Exploring a minibinder's interface with a MaoC-like protein

The target is a MaoC-like domain-containing protein from Hyphomicrobiales: MSGAQTDLPVWVFDDFSPGQPLGNFAITLDDAHLDNWTAIYGERKSNESVPAGMLVAAMMEAYLNAAQPRPPGNIHASQKLVFGRSVKAGDKLEAQVSCLSKERRKERGWVTFGVVLSVEGQDVLNGEIRTIWAR

The starting design is a 94-residue minibinder: MKKLFNFLDDDNGYAKIRTPNGILEAHRYEEDDDDDDDLKIVIEIHLYRKNKDGSLEDKKFEVEFLAPDDFDKEEIDEITYVLLQQVDVQYIEQ

Here is the predicted structure of the unmutated complex.
Amino acid sequence: MSGAQTDLPVWVFDDFSPGQPLGNFAITLDDAHLDNWTAIYGERKSNESVPAGMLVAAMMEAYLNAAQPRPPGNIHASQKLVFGRSVKAGDKLEAQVSCLSKERRKERGWVTFGVVLSVEGQDVLNGEIRTIWAR
Amino acid sequence: MKKLFNFLDDDNGYAKIRTPNGILEAHRYEEDDDDDDDLKIVIEIHLYRKNKDGSLEDKKFEVEFLAPDDFDKEEIDEITYVLLQQVDVQYIEQ
């Protein structure tokens, strides 16, 4: 077995436990991020708060960074989003990712993830991401 | 740029676009919530991809969210676009 271990173990369905924390990530949506958004989506009506779409994108980035490495082939089936307080440019977002539940149905491994984005302990976005895990 | 994000109509949000990964079709509508003052928005997204035999495969993705009183149509459209791009690129994780 010497020299053969270059494979990283991937997360499989059995590795998840309901309630399990899966990662915490710090995210700053600075002026560079806002400039990139504006280049794609056009000039904003208001400069007071970060666009809600950027928060959804940040949620997905946090989700994808958790539970690594991953097998290929995980399917995104649905999401549930609840928006909270607004976010200003430069605010420091914290993302908490967790496993909320899992269920094997008809040979498919369903895993539901929770992502809580917050600023100074106040919820910005609560996301639930329902997936079919590939392995 | 804003025109790209306003392809959905005012009353019943609908979009159909062709991408290299397939055809995306989105329906966006409001649902009443029993005791909530917020608007509940549902976005049903279909990604139609061509199988090897030429038939179309339909992959469904659904999003449900609460739109607080201060969300306007532009913000909801931007969320819709982000979700469309997400499905186009990441419906199946690589």

The site combines a target strand, Asn74 to Phe83, with helices bearing Trp37, Tyr41, Val56 and Met60. The binder's fourth strand pairs with that strand, its helix lies against the helices, and its tail reaches target Tyr63, Arg70 and His76. Every structure and binding outcome here is computed, and none is measured. Each variant mutates the best binder so far, called the reference.

The Pro68 to Ile, Ile79 to Leu and Gln94 to Asn variant is predicted to bind far worse. In the reference, strand residue Pro68 and helix residue Ile79 both rest on target Phe83, while Gln94 grazes target Pro72. The variant has no reliable pose, so the cause is unclear.

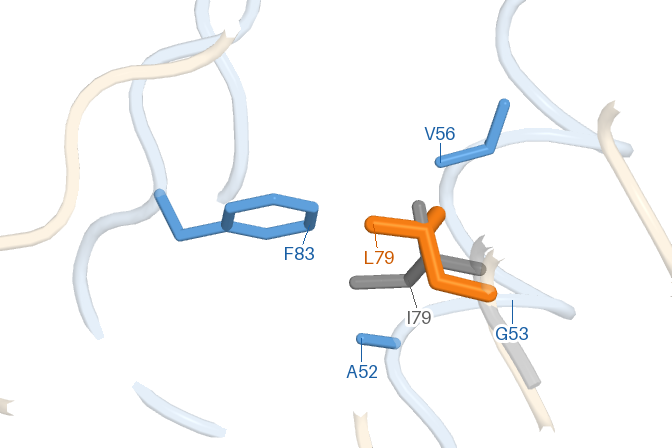
Ile79 to Leu near target Ala52 and Phe83, with the old side chain gray, the new one orange and the target blue. These views use one predicted model apiece and draw its polar contacts as dashes; the description keeps to bonds found in a majority of the models.

For Lys2 to Ser, Gln85 to Leu and Ile92 to Thr, the predicted verdict is strongly unfavorable. Ser2 loses a faint touch on target Tyr41, which Leu85 keeps. In the tail, Thr92 leaves target Gly73, and neighboring Tyr91 lets go of target Ile75 and His76. A more polar residue at 92 may loosen the tail.

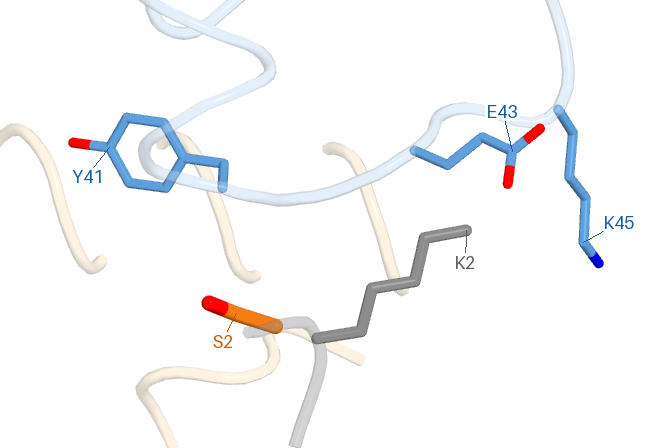
Lys2 to Ser near target Tyr41, Glu43 and Lys45.

Set Phe5 to Tyr, Glu74 to Asp and Gln86 to Asp against the reference, and the prediction heavily favors the reference. Position 5 makes no steady contact either way, and the shorter Asp74 no longer brushes target Lys45. Asp86 still meets target Met60, but puts a charge against a greasy side chain, a possible cost. Binder Pro68 and Tyr91 also lose contacts.

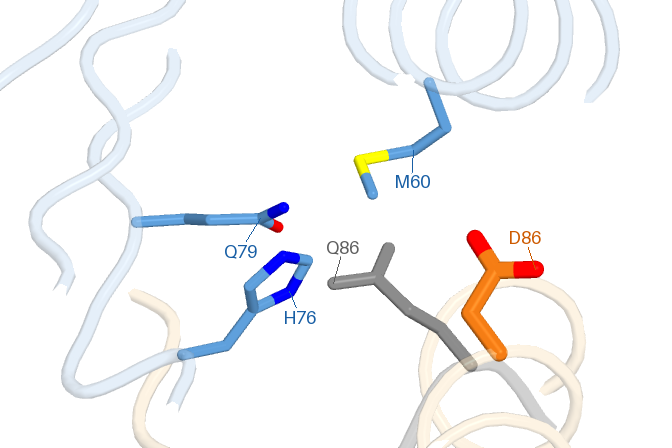
Gln86 to Asp near target Met60, His76 and Gln79.

Consider Phe71 to His, Gln85 to Asp and Glu93 to Gln. Predicted affinity falls sharply, and no dependable pose emerges. Loop residue Phe71 ordinarily covers target Ala52 and Phe83, a nonpolar patch that histidine may suit less well, while Gln85 only skims target Tyr41. Glu93 hydrogen-bonds to target Tyr63, Asn74 and His76 and forms a salt bridge with Arg70, which neutral glutamine cannot reproduce.

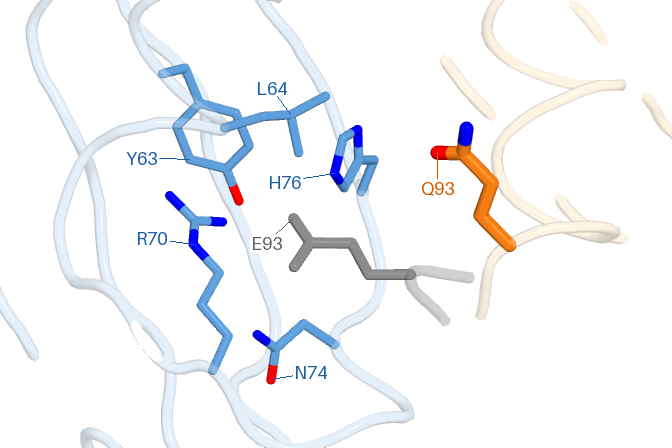
Glu93 to Gln, laid onto the reference pose, near target Tyr63, Arg70, Asn74 and His76.

The Glu78 to Gly, Val82 to Asp and Gln85 to Leu variant is expected to bind much worse. All three lie in the helix, where Glu78 leans on target Trp37 and Val82 fits against target Trp37, Gly53 and Val56. With no trustworthy pose, the reasons are guesses: glycine tends to destabilize helices, and burying aspartate is costly.

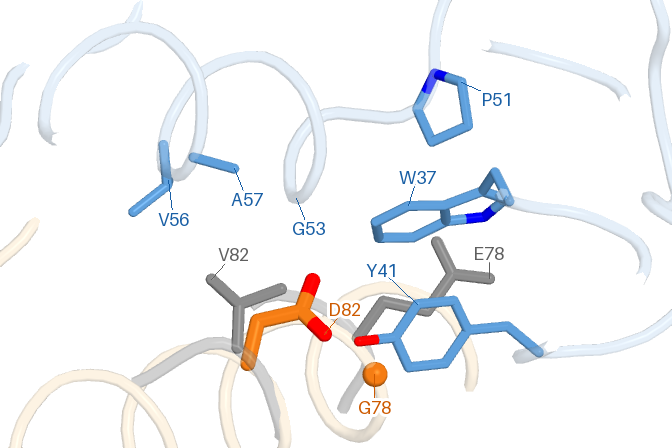
Val82 to Asp and Glu78 to Gly, laid onto the reference pose, near target Trp37, Gly53 and Val56.

Looking at Met1 to Leu, Gln85 to Met and Glu93 to Trp, the computed verdict is very unfavorable. Leu1 keeps target Ile40 but loses Tyr41, as does Met85. Trp93 retains none of the glutamate's interactions, and binder Ile92 comes off target Gly73. A bulky, uncharged ring seems a poor match for that polar spot.

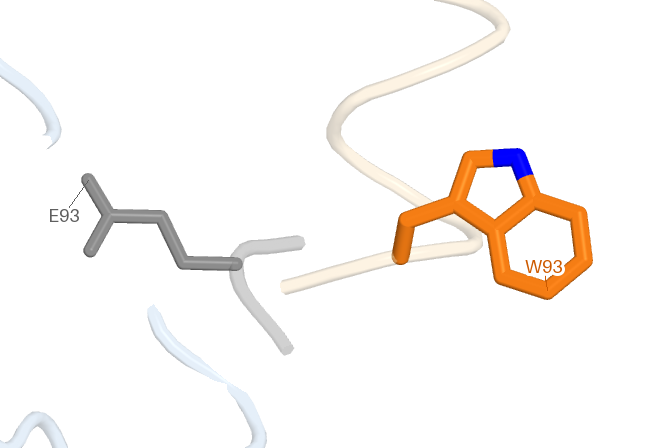
Glu93 to Trp, with the reference binder laid onto the new pose.

Between the reference and Lys60 to Ile, Phe61 to Tyr, Glu62 to Asp and Glu78 to Leu, the reference has a large predicted advantage. Besides changing the helix, this rewrites the pairing strand, where Lys60 grazes the target, Phe61 lies along target His76 through Gln79, and Glu62 makes backbone hydrogen bonds. Aspartate favors strands less than glutamate does, though the pose is too uncertain to confirm any cause.

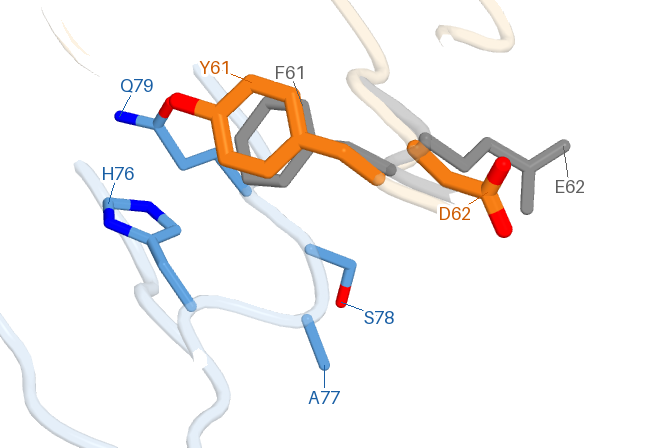
Phe61 to Tyr and Glu62 to Asp near target His76, Ala77, Ser78 and Gln79.

Take Glu78 to Arg, Ile79 to Tyr and Gln90 to Glu. Modelled affinity drops steeply, without a convincing pose. Arg78 reverses a charge beside target Trp37, and Glu90 adds one where glutamine skimmed target Met60 and Leu64. Tyrosine may also be too large for the space Ile79 fills by target Ala52 and Phe83.

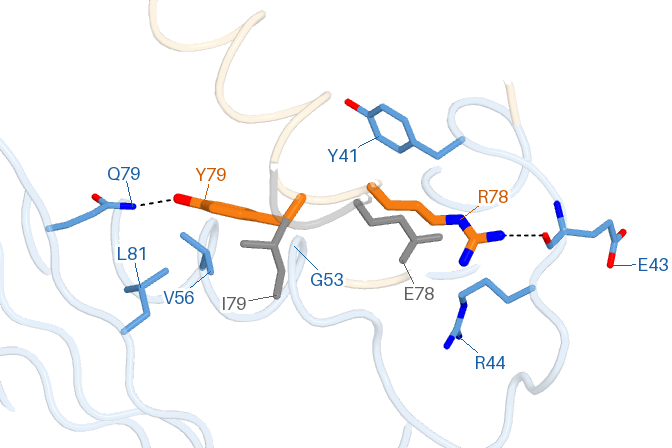
Ile79 to Tyr and Glu78 to Arg near target Tyr41, Arg44, Val56 and Leu81.

The Phe71 to Leu, Leu83 to Glu, Tyr91 to Phe and Glu93 to Asp variant binds far worse in the prediction. Leu71 keeps target Phe83 but loses Ala52, and Glu83 gains a hydrogen bond to target Gln79. Residues 91 through 93 all lose their hold. Aspartate preserves the charge at 93, so reach may matter too, although the missing hydroxyl at 91 could equally be responsible.

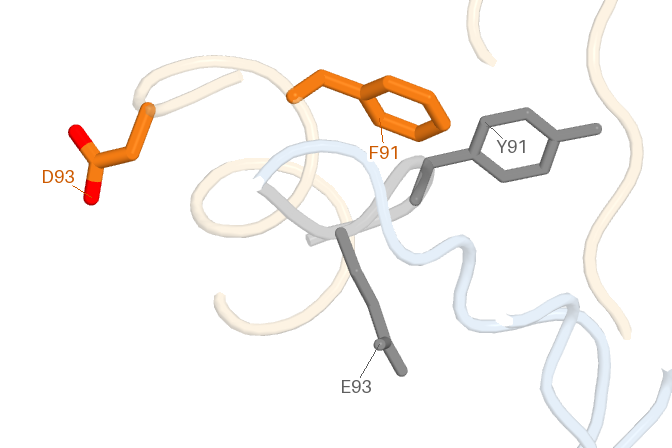
Glu93 to Asp and Tyr91 to Phe, with the reference binder laid onto the new pose.

With Asn21 to Lys, Ile41 to Phe, Leu66 to Thr and Ile92 to Val, the predicted verdict is favorable. Positions 21 and 41 make no steady target contact, and Val92 stays on target Gly73. Thr66 keeps leucine's packing on target Val82 and backbone bond to Leu81, and extends the pairing to Phe83. Threonine's branched side chain favors strands, which plausibly helps, though no mutation is tested alone. Binder Glu78 also gains a salt bridge with target Arg44. All four mutations carry forward into the new reference.

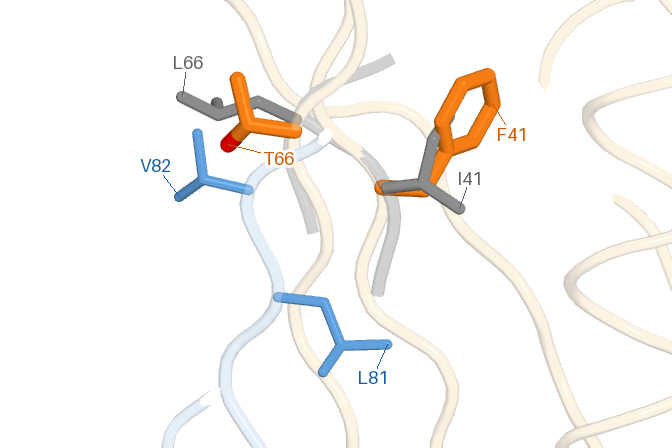
Leu66 to Thr and Ile41 to Phe, with target Leu81 and Val82.

Against this reference, Thr66 to Leu, Pro68 to His and Gln86 to Tyr comes out far behind in predicted binding. Restoring leucine gives up the backbone bond to target Phe83, and His68 loses target Gly84. Tyr86 reaches target Glu61 and Leu64 but forfeits glutamine's hydrogen bond to target Gln79. Its new contacts apparently do not make up for the losses.

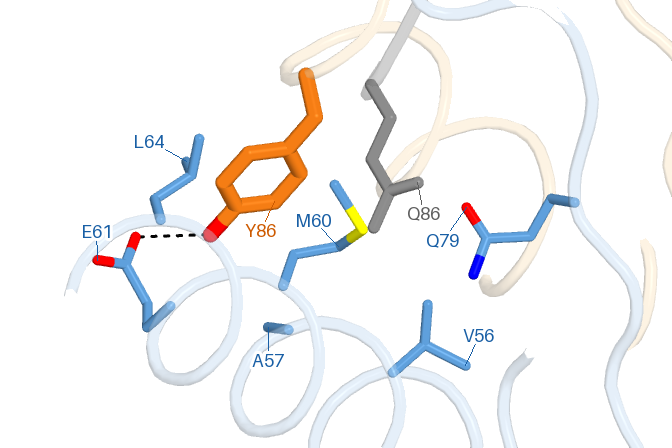
Gln86 to Tyr near target Met60, Glu61, Leu64 and Gln79.

Consider Phe65 to Met, Pro68 to Asp, Leu83 to Glu and Gln86 to Glu. Computed affinity is greatly lowered. Met65 still lies on target Leu81 and Phe83, but Asp68 disengages. Glu83 trades packing on target Leu81 for a hydrogen bond to target Gln79, the bond that Glu86 loses. Two acids on this largely nonpolar face probably pay dearly for shedding water.

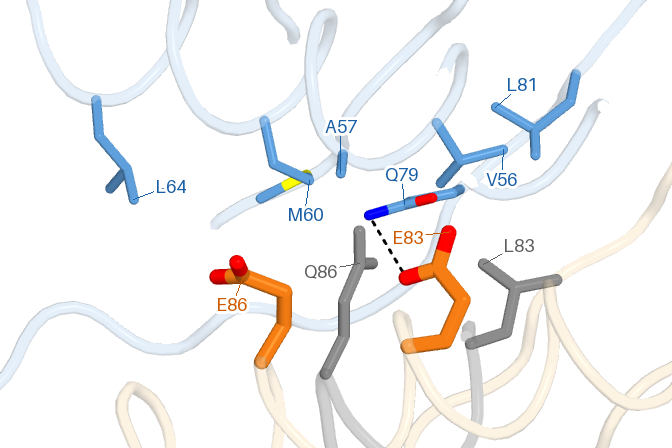
Gln86 to Glu and Leu83 to Glu near target Val56, Met60, Gln79 and Leu81.

The Pro68 to Ile, Val87 to Phe and Gln94 to Asn variant is modelled as a much weaker binder. Ile68 keeps target Gly84 but leaves Phe83, perhaps because proline shapes the end of the strand. Phe87 makes no steady contact, and Asn94 only brushes the target. Binder Tyr91 and Val92 also lose contacts, for no evident reason.

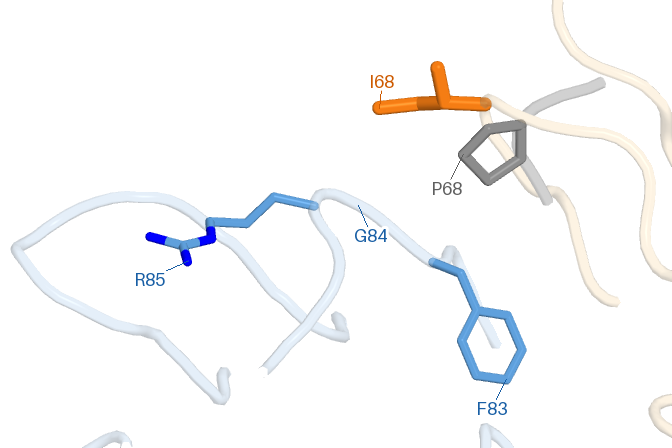
Pro68 to Ile near target Phe83, Gly84 and Arg85.

For Phe61 to Val, Glu64 to Leu, Gln86 to Leu and Tyr91 to Phe, the predicted verdict is decidedly unfavorable. Leu64 preserves the backbone pairing, but little Val61 hardly reaches the strand that phenylalanine covered. Leu86 loses target Met60 and Gln79. Phe91 again leaves target Ile75 and His76, although Tyr91 has also slipped in variants that left it unchanged.

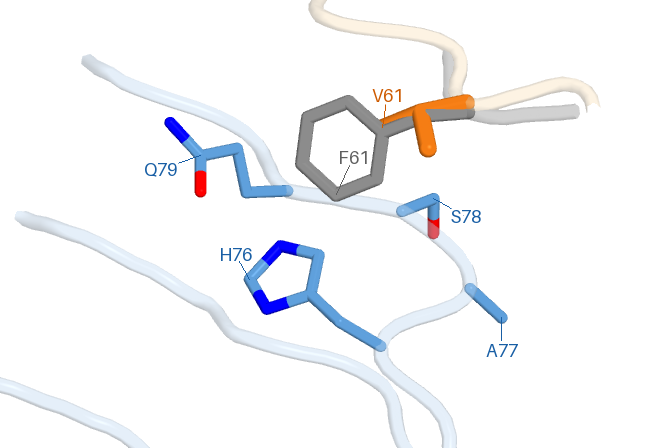
Phe61 to Val near target His76, Ala77, Ser78 and Gln79.

Compare Lys60 to Tyr, Glu78 to Gln, Tyr91 to His and Glu93 to Asn with the reference, and the reference leads widely in predicted binding. Tyr60 loses a marginal contact. Gln78 rests on target Trp37 and Tyr41, without glutamate's hydrogen bonds or its bridge to target Arg44. His91 and Asn93 both detach, and losing that densely bonded tail is the likeliest cost.

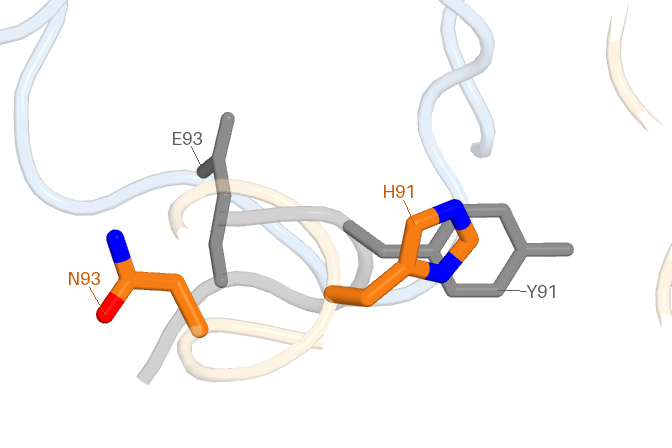
Glu93 to Asn and Tyr91 to His, with the reference binder laid onto the new pose.

Now take Val63 to Ile, Glu78 to Gln and Ile79 to Leu. Predicted affinity is raised. Ile63 touches target Gln79 and Leu81 more lightly than valine did, Gln78 gives up glutamate's polar bonds, and Leu79 stays on target Ala52 and Phe83. Binder Glu75 now bonds to the backbone of target Ala52, and binder Leu83 meets target Val56. The helix may sit better, but the contacts do not clearly explain the gain. Gln78 and Leu79 each appeared in a much weaker variant, so their company evidently matters. All three mutations join the reference.

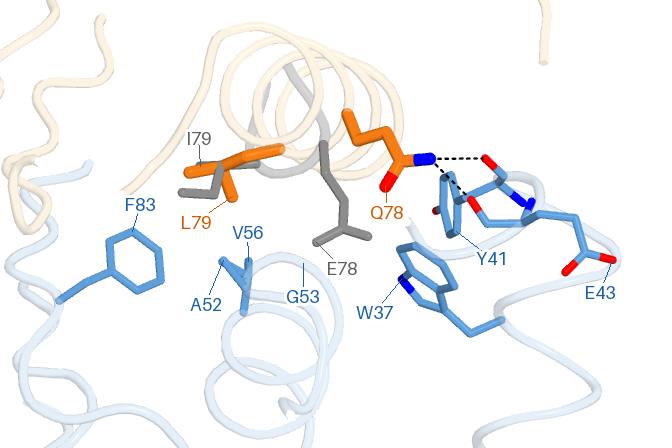
Glu78 to Gln and Ile79 to Leu near target Trp37, Tyr41, Ala52 and Phe83.

The Phe61 to Gln, Gln86 to Glu and Glu93 to Asn variant is predicted to bind far worse, with no credible pose. It removes the ring lying along the target strand, puts a charge beside target Met60, and takes away the acid that pairs with target Arg70. Any of these could contribute.

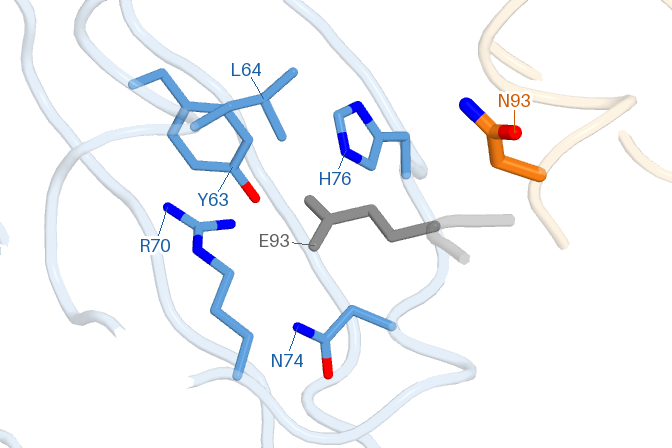
Glu93 to Asn, laid onto the reference pose, near target Tyr63, Arg70, Asn74 and His76.

The best design overall carries Lys21, Phe41, Ile63, Thr66, Gln78, Leu79 and Val92. It has a confidently modelled interface and is predicted to bind far better than the start: MKKLFNFLDDDNGYAKIRTPKGILEAHRYEEDDDDDDDLKFVIEIHLYRKNKDGSLEDKKFEIEFTAPDDFDKEEIDQLTYVLLQQVDVQYVEQ

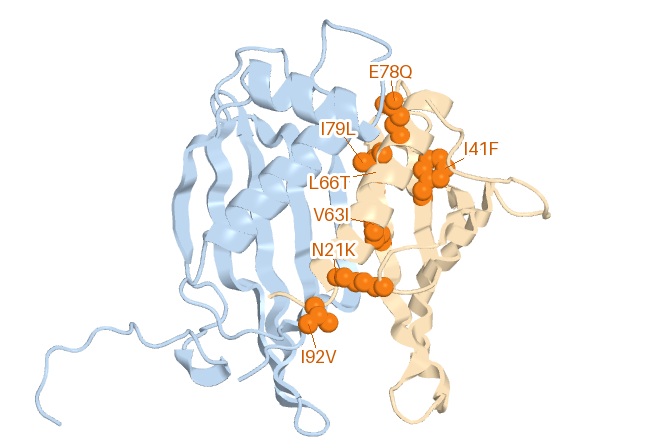
The final complex, with the target pale blue, the binder pale orange and the changed side chains as orange spheres.

For this target, the predictions favor a binder strand that pairs with target Gln79, Leu81 and Phe83 through backbone bonds from positions 62, 64 and 66, with threonine at 66 and phenylalanine rings at 61 and 65. They favor nonpolar cover for target Phe83, supplied by binder Pro68, Phe71 and Leu79. On the binder's helix, Val82 and Leu83 provide compact greasy packing, and neutral Gln86 both rests on target Met60 and bonds to target Gln79. Position 78 can do without its charge.

In the tail, the predictions favor Tyr91, a branched nonpolar residue at 92, and Glu93, whose length and charge suit target Tyr63, Arg70, Asn74 and His76. They argue against new acids at binder positions 82, 83 and 86, and against replacing Phe61, Pro68, Tyr91 or Glu93. Because mutations always came in groups, these preferences are inferences from patterns across variants.